# Tuning a nanobody against a Rhodococcus helix-turn-helix protein

The target is a helix-turn-helix domain-containing protein from Rhodococcus.

Target sequence (possibly one domain of the protein): MKRIGVINTQESVAKKAAELEAAKELVLGCPTISVPVGATLYGISPQAMYRHCAEGQVQAIRIGRRWRILSAPLREALQLVEDK

Starting nanobody, numbered sequentially rather than by an antibody scheme: QVQLQESGGGLVQAGSSLRLACAATGSTSRIYIMGWYRQAPGKQRGMVAIIGTNGITNYADSVKGRFTISRDNAKNTVYLQMNSLKPEDTATYYCHAVTITLDDGDFTHPDYWGQGTQVTVSS

Here is the predicted structure of the unmutated complex.
């Protein structure tokens, strides 16, 4: 049985920060990203991001049953650029 | 993959200080938390102190005010300054690191442990 990790606020903050940095790296390095990665970048739930894709509020394409968010428009919308 | 190497353990008298160091090598750019855990014989391994890449720290209540964790991000090394040591601090001290994997859609958070260093505090 796993220990209770949900209550540790400082680990949760660090985990969320690491996920945001990973999501930024994916959007900068990949032509499309998944809904969960996009949700991380916007700070919203994956379900909310799914709805935004389905309603056309985020530029995305549908491949089969999955949404792929277009990275280039998202980089511009979020003003993300590669740093040195 | 991350490899962790601890140093600085030993045998000291109560009231003394020790400084532990843990150097990380390998895929260290993915590390976002490092810390120290300890385990005495017959006990569960327990958190002593952790530090995130953003400098946020957390300490076990039993060591607050006596132990200080610090991190040199450029060297991927963490230190544990242990002051006012007590016999109850006797344990094997393990370095621990948590990383993030760049998996599109499902971030995973693999963790790594060092081999441990013995700290023994005599009366």
């Amino acid at each position: 049985m796993k220990r209770i990790g949900v209550i540790n606020t400082q680990e949760s903050v660090a985990k969320k920060a690491a996920e945001l940095e990973a999501a930024k790296e994916l959007v900068l390095g990949c032509p499309t990203i998944s809904v969960p990665v996009g949700a991380t970048l916007y700070g919203i739930s994956p379900q909310a991001m799914y709805r935004h894709c389905a309603e056309g509020q985020v530029q995305a394409i549908r491949i089969g049953r999955r949404w792929r968010i277009l990275s280039a428009p998202l980089r511009e919308a979020l003003q993300l650029v590669e740093d040195k | 993959q991350v490899q962790l190497q601890e140093s600085g353990g030993g045998l000291v008298q109560a009231g003394s200080s020790l400084r532990l160091a843990c150097a990380a090598t390998g895929s260290t750019s993915r590390i976002y938390i490092m810390g120290w855990y300890r385990q005495a014989p017959g006990k569960q391994r327990g958190m002593v102190a952790i530090i995130g890449t953003n400098g946020i720290t957390n300490y076990a209540d039993s060591v607050k005010g006596r132990f200080t964790i610090s991190r040199d991000n450029a060297k991927n090394t963490v230190y544990l300054q242990m002051n006012s040591l007590k016999p109850e601090d006797t344990a094997t001290y393990y370095c621990h690191a948590v990383t993030i994997t760049l998996d599109d859609g499902d971030f995973t958070h693999p963790d790594y442990w060092g081999q441990g260093t013995q700290v023994t505090v005599s009366s």

All structures and binding outcomes here are computed predictions, and none has been checked by experiment.

## Trial 1: Ile33→Val + Gly105→Gln

The nanobody's Ile33, in CDR1, rests against the target's helical Glu11 and Ala14. Gly105, in CDR3, makes a backbone hydrogen bond to Ser34 in a target loop. The mutations are predicted to impair binding, so the starting design stays.

Val33 only grazes Ala14, and Gln105 finds no lasting contact. The nanobody shifts, and its Ile56 leaves the target's Val13. Shorter reach at position 33 or added bulk at 105 could be responsible.

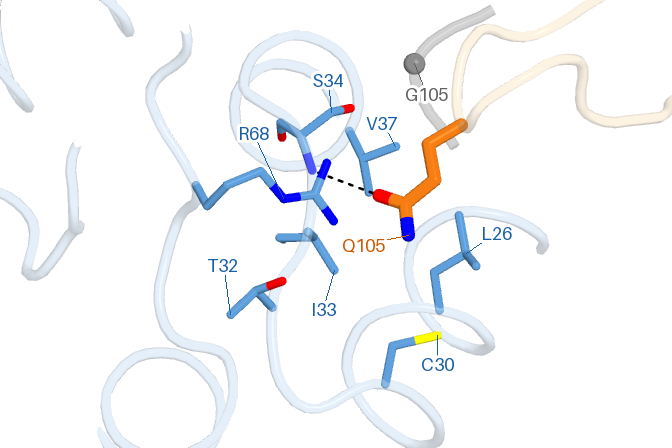
Gly105→Gln near the target's Ser34, Val37 and Arg68, with the old residue in gray, the new one in orange and target residues in blue. Only one of the repeated predictions is pictured each time, with dashes for its possible hydrogen bonds; the text follows the consensus of the predictions, so the two can differ.

## Trial 2: Ile100→Val + Asp104→Ile

In CDR3, Ile100 lies against the target's Ala18 and Glu19, while Asp104 hydrogen-bonds to Ser34 and forms a salt bridge with Arg68. Predicted affinity falls sharply, and both mutations are dropped.

The variant cannot be placed reliably on the target, so its contacts are unknown. Isoleucine can supply neither aspartate's charge nor its side-chain hydrogen bonds, which may matter more than the small trim at position 100.

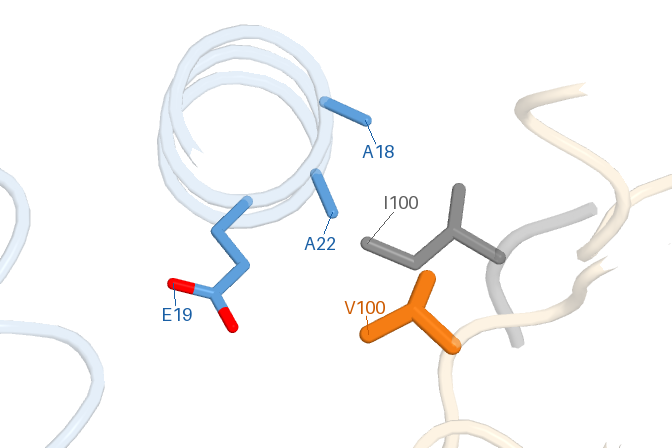
Ile100→Val beside the target's Ala18, Glu19 and Ala22.

## Trial 3: Thr57→Tyr + Asp103→Glu

Thr57, in CDR2, just brushes the target's Gln10, and Asp103, in CDR3, has no steady partner. Together the mutations are predicted to stabilize the complex greatly, and this becomes the best design so far.

Tyr57 makes a backbone hydrogen bond to Gln10 and leans on Ala14, a small residue that leaves room for a large neighbor. Glu103 still has no steady partner, but nearby Asp106 now meets the target's Pro36, and Phe107 reaches Val37. The gain may come from tyrosine's contacts, a better-seated CDR3, or both.

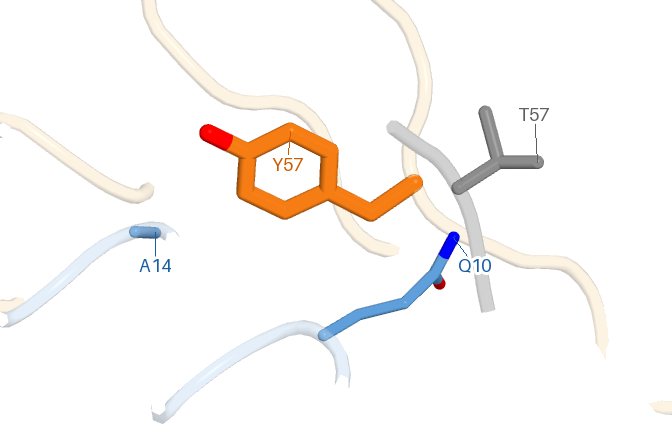
Thr57→Tyr with the target's Gln10 and Ala14.

## Trial 4: Tyr32→Val + Ile100→Lys

The nanobody's Tyr32, in CDR1, covers Ala14, Lys15 and Ala18 on the target helix, next to where Ile100 meets Ala18 and Glu19. This pair is predicted to destabilize the complex severely and is set aside.

No dependable binding geometry emerges. Lysine might in principle pair with Glu19, but losing a broad ring while bringing a charge close to Ala18 probably spoils a largely nonpolar contact.

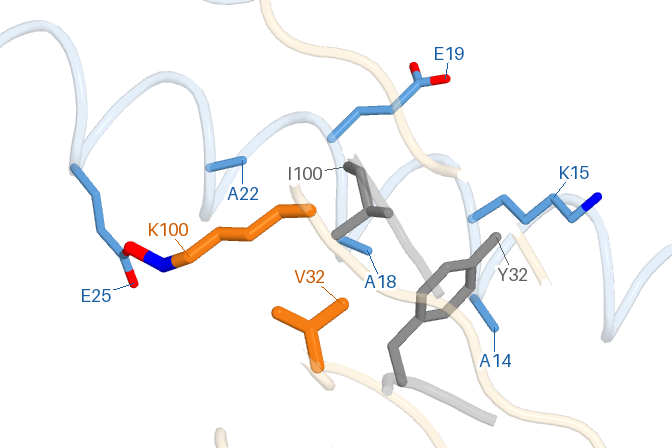
Ile100→Lys and Tyr32→Val along the target's Ala14, Lys15, Ala18 and Glu19.

## Trial 5: Tyr32→Val + His109→Tyr

Tyr32 shares the target's Lys15 with CDR3's His109, which also lies against Glu19 and hydrogen-bonds to it. Predicted affinity falls steeply, leaving the trial 3 design in place.

Tyr109 reproduces histidine's contacts, whereas Val32 keeps only Ala18. The nanobody's Asn54 gains the target's Ala17, and Asp106 loses Pro36. Valine is the likelier culprit, since it seems too short to span successive helical turns as the ring does.

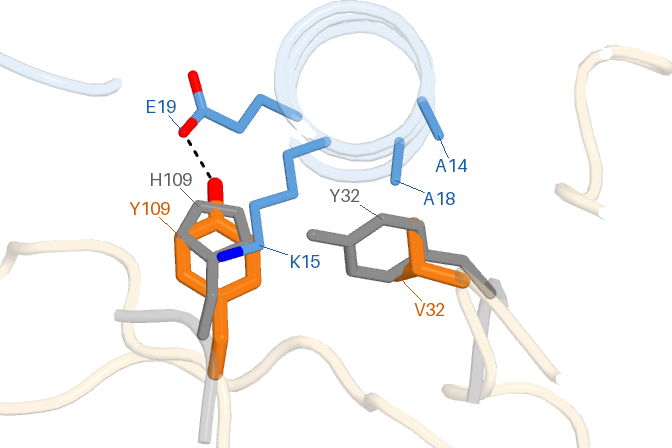
His109→Tyr and Tyr32→Val facing the target's Ala14, Lys15, Ala18 and Glu19.

## Trial 6: Tyr57→Val + Phe107→Asn

Tyr57 contacts the target's Gln10 and Ala14. CDR3's Phe107 sits among Glu19, Ala22, Ala23, Leu26, Val37 and Thr40, all on target helices. The mutations are predicted to impair binding badly, and neither is kept.

Val57 loses steady contact, and Asn107 merely skims Glu19 and Ala22. CDR3 rearranges: Leu102 meets Ala22, Asp104 trades its current salt bridge to the target's Arg66 for hydrogen bonds to Ser34, Gly105 loses Ser34, and Asp106 loses Pro36. A small polar amide probably cannot fill this mostly hydrophobic pocket.

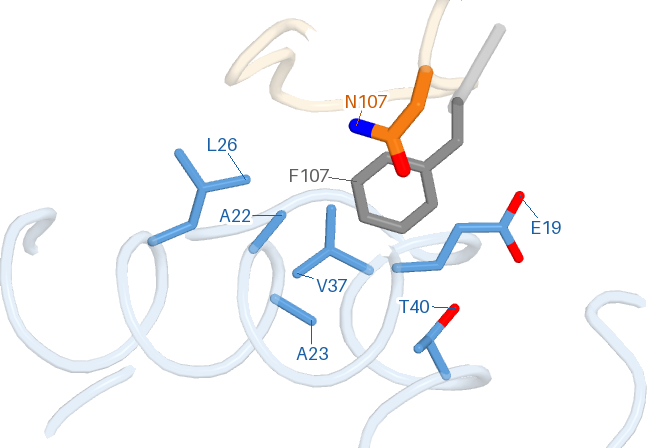
Phe107→Asn among the target's Glu19, Ala22, Ala23, Leu26, Val37 and Thr40.

## Trial 7: Ile50→Thr + Asn58→Arg

Both CDR2 residues make light contact here, Ile50 with the target's Ile7 and Glu11, and Asn58 with Ile7 and Gln10. The pair is predicted to destabilize the complex strongly and is discarded.

Thr50 has no steady partner, while Arg58 settles against Asn8 and Gln10. These modest changes do not readily explain so large a loss, though Ile50 may help support neighboring nanobody residues.

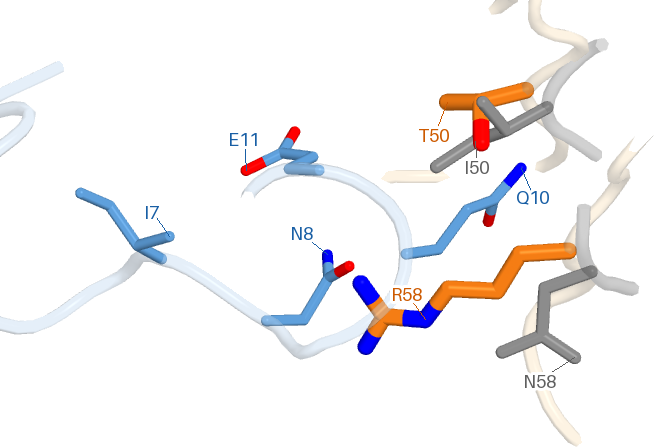
Asn58→Arg and Ile50→Thr near the target's Ile7, Asn8, Gln10 and Glu11.

## Trial 8: Asn58→Ser + Asp106→Trp

Asn58 is at the fringe of the interface, and CDR3's Asp106 rests against the target's Pro36. The mutations are predicted to improve binding, and both join Tyr57 and Glu103 in the best design so far.

Trp106 extends from Pro36 to Pro46, and the nanobody's Leu102 gains Val37. Ser58 only brushes Asn8. Proline rings make good partners for aromatic faces, so tryptophan is the more plausible source of the gain, although it is not tested alone.

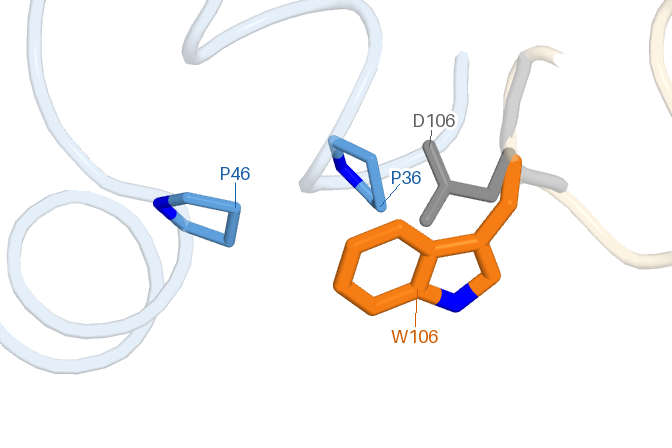
Asp106→Trp with the target's Pro36 and Pro46.

## Trial 9: His96→Arg + Asp111→Gly

His96 and Asp111 lie at opposite ends of CDR3, and neither contacts the target steadily. Predicted affinity falls a long way, so the trial 8 design stands.

The variant has no trustworthy placement, and lost target contacts cannot explain that. These residues may instead brace the base of the loop, which a long charged arginine or a flexible glycine could unsettle.

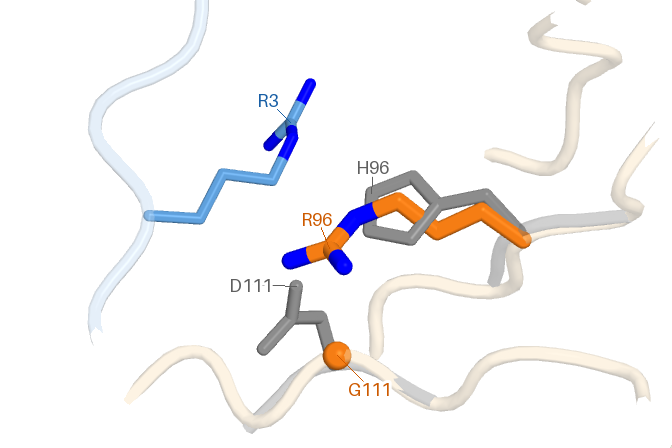
His96→Arg and Asp111→Gly laid onto the earlier design's pose, with the target's Arg3.

## Trial 10: Ile100→Leu + Gly105→His

Ile100 sits against the target's Ala18 and Glu19, and Gly105 holds Ser34 through its backbone. The result is predicted to impair binding substantially and is not carried forward.

Leu100 keeps the same partners. His105 retains the backbone bond, presses against Ser34 and Arg66, and hydrogen-bonds to Arg66 and Arg68. The only contact lost is that of the nanobody's Leu102 with Val37, so the contacts explain little. Perhaps the loop needs glycine's backbone freedom, or the helix suits isoleucine's shape.

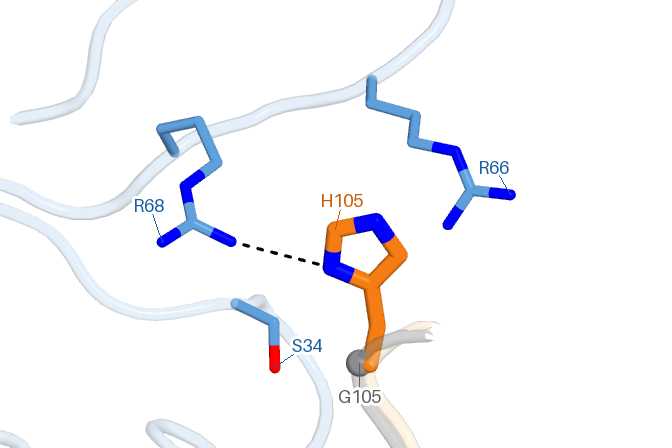
Gly105→His beside the target's Ser34, Arg66 and Arg68.

## Trial 11: Ser58→Ile + Phe107→Val

Ser58 lightly contacts the target's Asn8, while Phe107 fills the pocket running from Glu19 to Val37 and Thr40. These mutations are predicted to destabilize the complex heavily, and both are rejected.

No convincing arrangement of the two proteins is found. Valine is hydrophobic but much smaller than phenylalanine and would probably leave a cavity. Ile58 may contribute too.

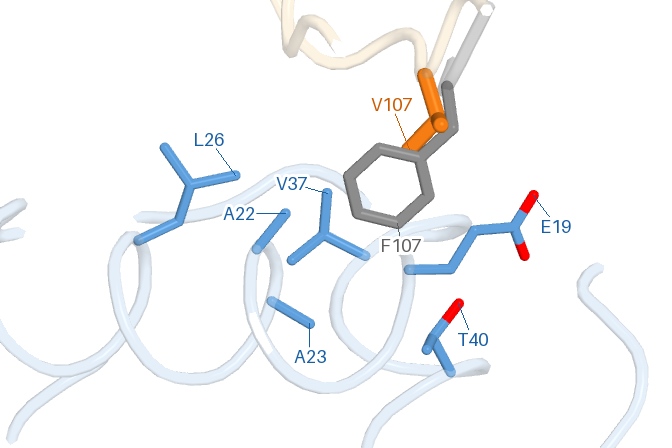
Phe107→Val laid onto the earlier design's pose, among the target's Ala22, Ala23, Leu26 and Val37.

## Trial 12: Gly105→Tyr + His109→Trp

Gly105 bonds to the target's Ser34, and His109 lies across Lys15 and Glu19, hydrogen-bonding to the latter. With both enlarged, predicted affinity falls dramatically, and the best design so far is unchanged.

The modelled placement is too uncertain to read contacts from. Tyrosine may crowd the space that glycine leaves open, and tryptophan may be too bulky to keep histidine's hydrogen bond.

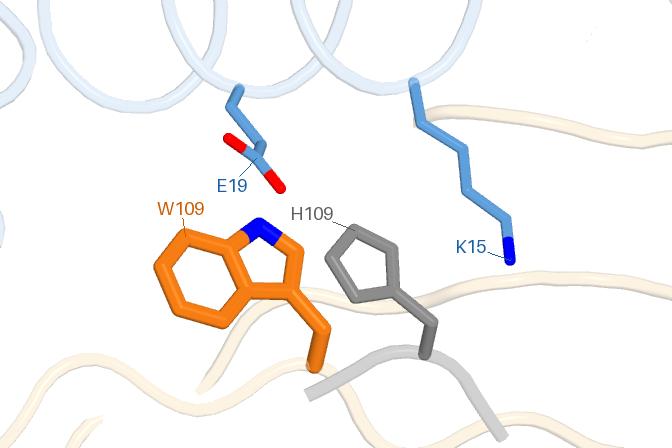
His109→Trp next to the target's Lys15 and Glu19.

## Trial 13: Ile56→Arg + Phe107→Leu

CDR2's Ile56 rests on the target's Gln10 and Ala14, and Phe107 occupies its pocket by Leu26 and Val37. The pair is predicted to impair binding severely and goes no further.

The variant does not settle into a credible complex. Leucine lacks the ring's flat, broad surface, and arginine brings a charge to a contact previously made by hydrocarbon. Either could be costly.

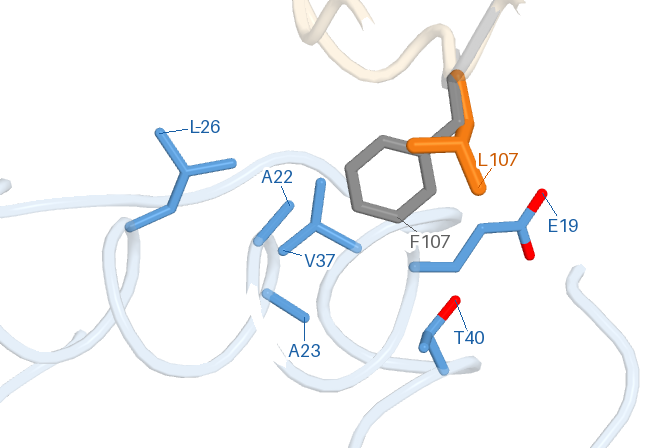
Phe107→Leu laid onto the earlier design's pose, with the target's Glu19, Ala23, Leu26 and Val37.

## Trial 14: Gly105→Ser + Phe107→Tyr

Each mutation adds a hydroxyl-bearing group, one where Gly105 meets the target's Ser34 and one where Phe107 reaches Ala23 and Leu26. They are predicted to destabilize the complex markedly, so neither is retained.

Ser105 keeps the backbone bond and adds a hydrogen bond to Arg68. Tyr107 hydrogen-bonds to Thr40 and keeps Glu19, Ala22 and Val37, but loses Ala23 and Leu26. The nanobody's Leu102 moves from Val37 to Ala22, Asp104 loses Arg66, and Trp106 loses Pro46. The new hydrogen bonds apparently fail to compensate for a displaced loop.

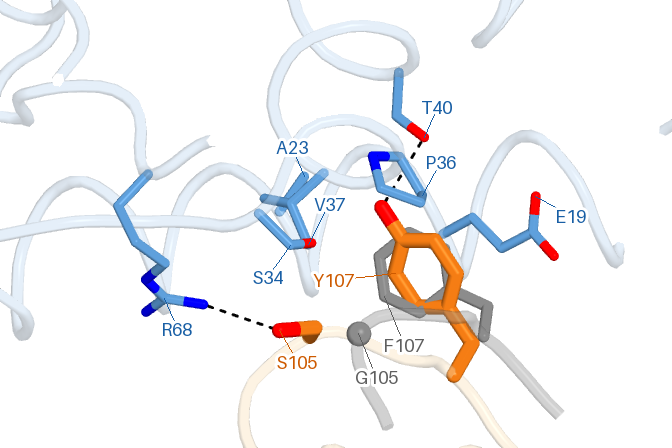
Phe107→Tyr and Gly105→Ser with the target's Ala23, Ser34, Val37, Thr40 and Arg68.

## Trial 15: Tyr32→Glu + Ile100→Val

Tyr32 and Ile100 together cover the target helix from Ala14 to Glu19. Predicted affinity falls by a wide margin, and the trial 8 design remains.

Val100 keeps Ala18 and Glu19, but Glu32 retains only Ala18 and forms no salt bridge with Lys15. The nanobody's Asn54 and Ile56 leave Ala14, Ile56 picks up Val13, and Phe107 loses Leu26. As in trial 5, removing the tyrosine ring seems to uncover part of the helix.

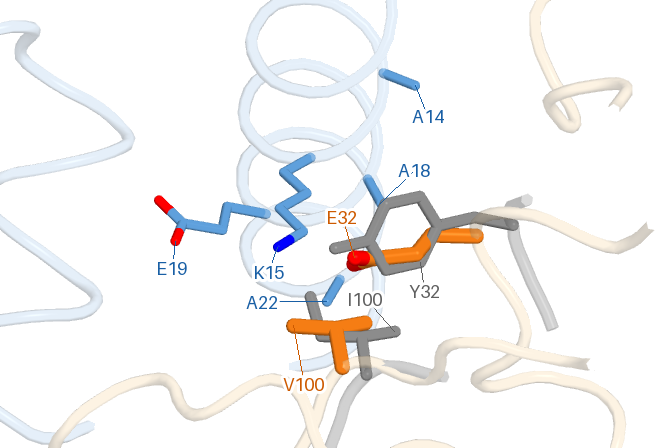
Ile100→Val and Tyr32→Glu against the target's Ala14, Lys15, Ala18 and Glu19.

## Trial 16: Gly105→Asn + Phe107→Ile

Gly105 ties CDR3 to the target's Ser34, and Phe107 bridges the target's helices. The mutations are predicted to impair binding greatly and are abandoned.

Asn105 loses the backbone bond and only skims Ser34 and Arg68. Ile107 keeps Glu19, Ala22 and Ala23 but misses Leu26, Val37 and Thr40. The nanobody's Ile100 and Leu102 gain Ala22, while Leu102 loses Val37, Asp104 loses Arg66, and Trp106 loses Pro46. CDR3 appears to keep one helix while letting go of much of the surface beside it.

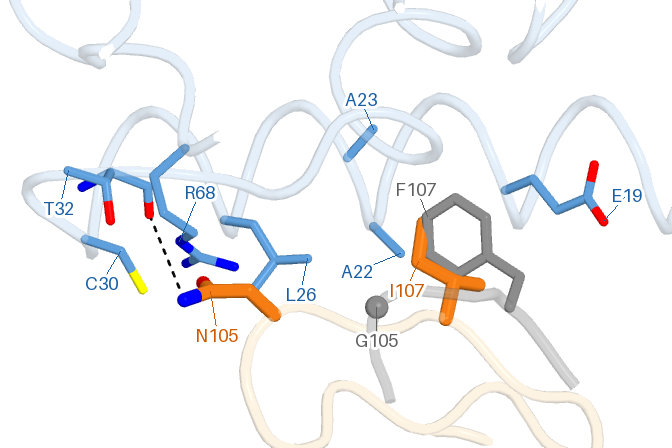
Phe107→Ile and Gly105→Asn near the target's Glu19, Ala22, Ala23, Leu26 and Arg68.

## Trial 17: Leu102→Lys + Asp104→Thr

CDR3's Leu102 nestles against the target's Leu26 and Val37, and Asp104 forms a salt bridge with Arg66, on a target strand. This pair is predicted to destabilize the complex sharply and is not adopted.

No reliable bound structure results. Lysine would put a charge against hydrophobic side chains, and threonine cannot make the salt bridge, so either could account for the loss.

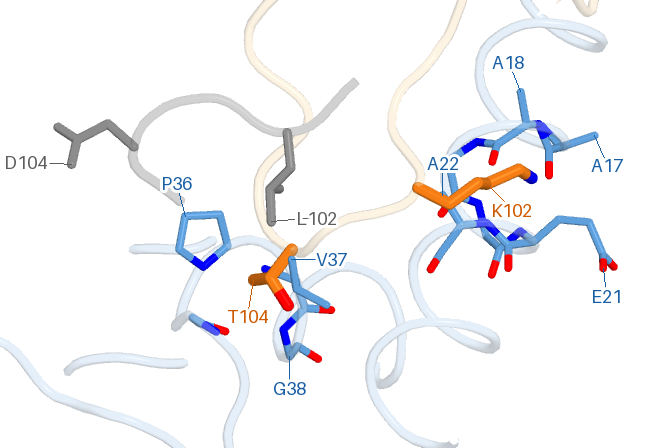
Leu102→Lys and Asp104→Thr laid onto the earlier design's pose, near the target's Ala22, Ser34, Pro36 and Val37.

## The final design

The best design overall comes from trial 8 and carries Thr57→Tyr + Asn58→Ser + Asp103→Glu + Asp106→Trp. Its interface is modelled with confidence, and its predicted affinity is far above that of the start.

Final sequence: QVQLQESGGGLVQAGSSLRLACAATGSTSRIYIMGWYRQAPGKQRGMVAIIGTNGIYSYADSVKGRFTISRDNAKNTVYLQMNSLKPEDTATYYCHAVTITLEDGWFTHPDYWGQGTQVTVSS

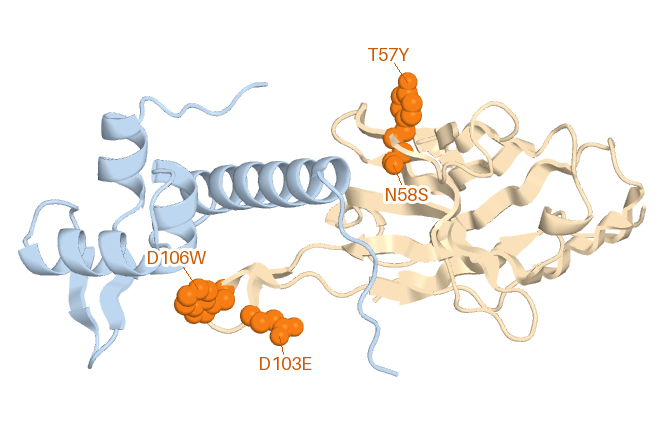
The final complex, with the target in pale blue, the nanobody in pale orange and the side chains that differ from the start as orange spheres.

## What this target wants from a binder

The predictions favor broad, largely nonpolar coverage of the target helix from Gln10 to Glu19. The nanobody's Tyr32 spans Ala14, Lys15 and Ala18, supported by Ile33, Ile50, Asn54, Ile56 and Ile100. Position 109 needs to meet Lys15 and hydrogen-bond to Glu19, as histidine does. Tyr57 arrives with a large predicted gain, but is not among the final model's steady contacts, so its role is uncertain.

In the rest of CDR3, the predictions favor phenylalanine at 107 for the pocket around the target's Ala23, Leu26 and Val37, a hydrophobic residue at 102 beside it, and tryptophan at 106 across Pro36 and Pro46. They also favor an acidic residue at 104 for Arg66, and glycine at 105 with its backbone bond to Ser34.

The changes to avoid are shrinking Tyr32, replacing Phe107, adding a side chain at 105, putting charge on nonpolar contacts and disturbing the base of CDR3. Extra hydrogen bonds do not rescue variants that lose hydrophobic contact. Because every trial changes two residues, these position-by-position preferences remain inferences.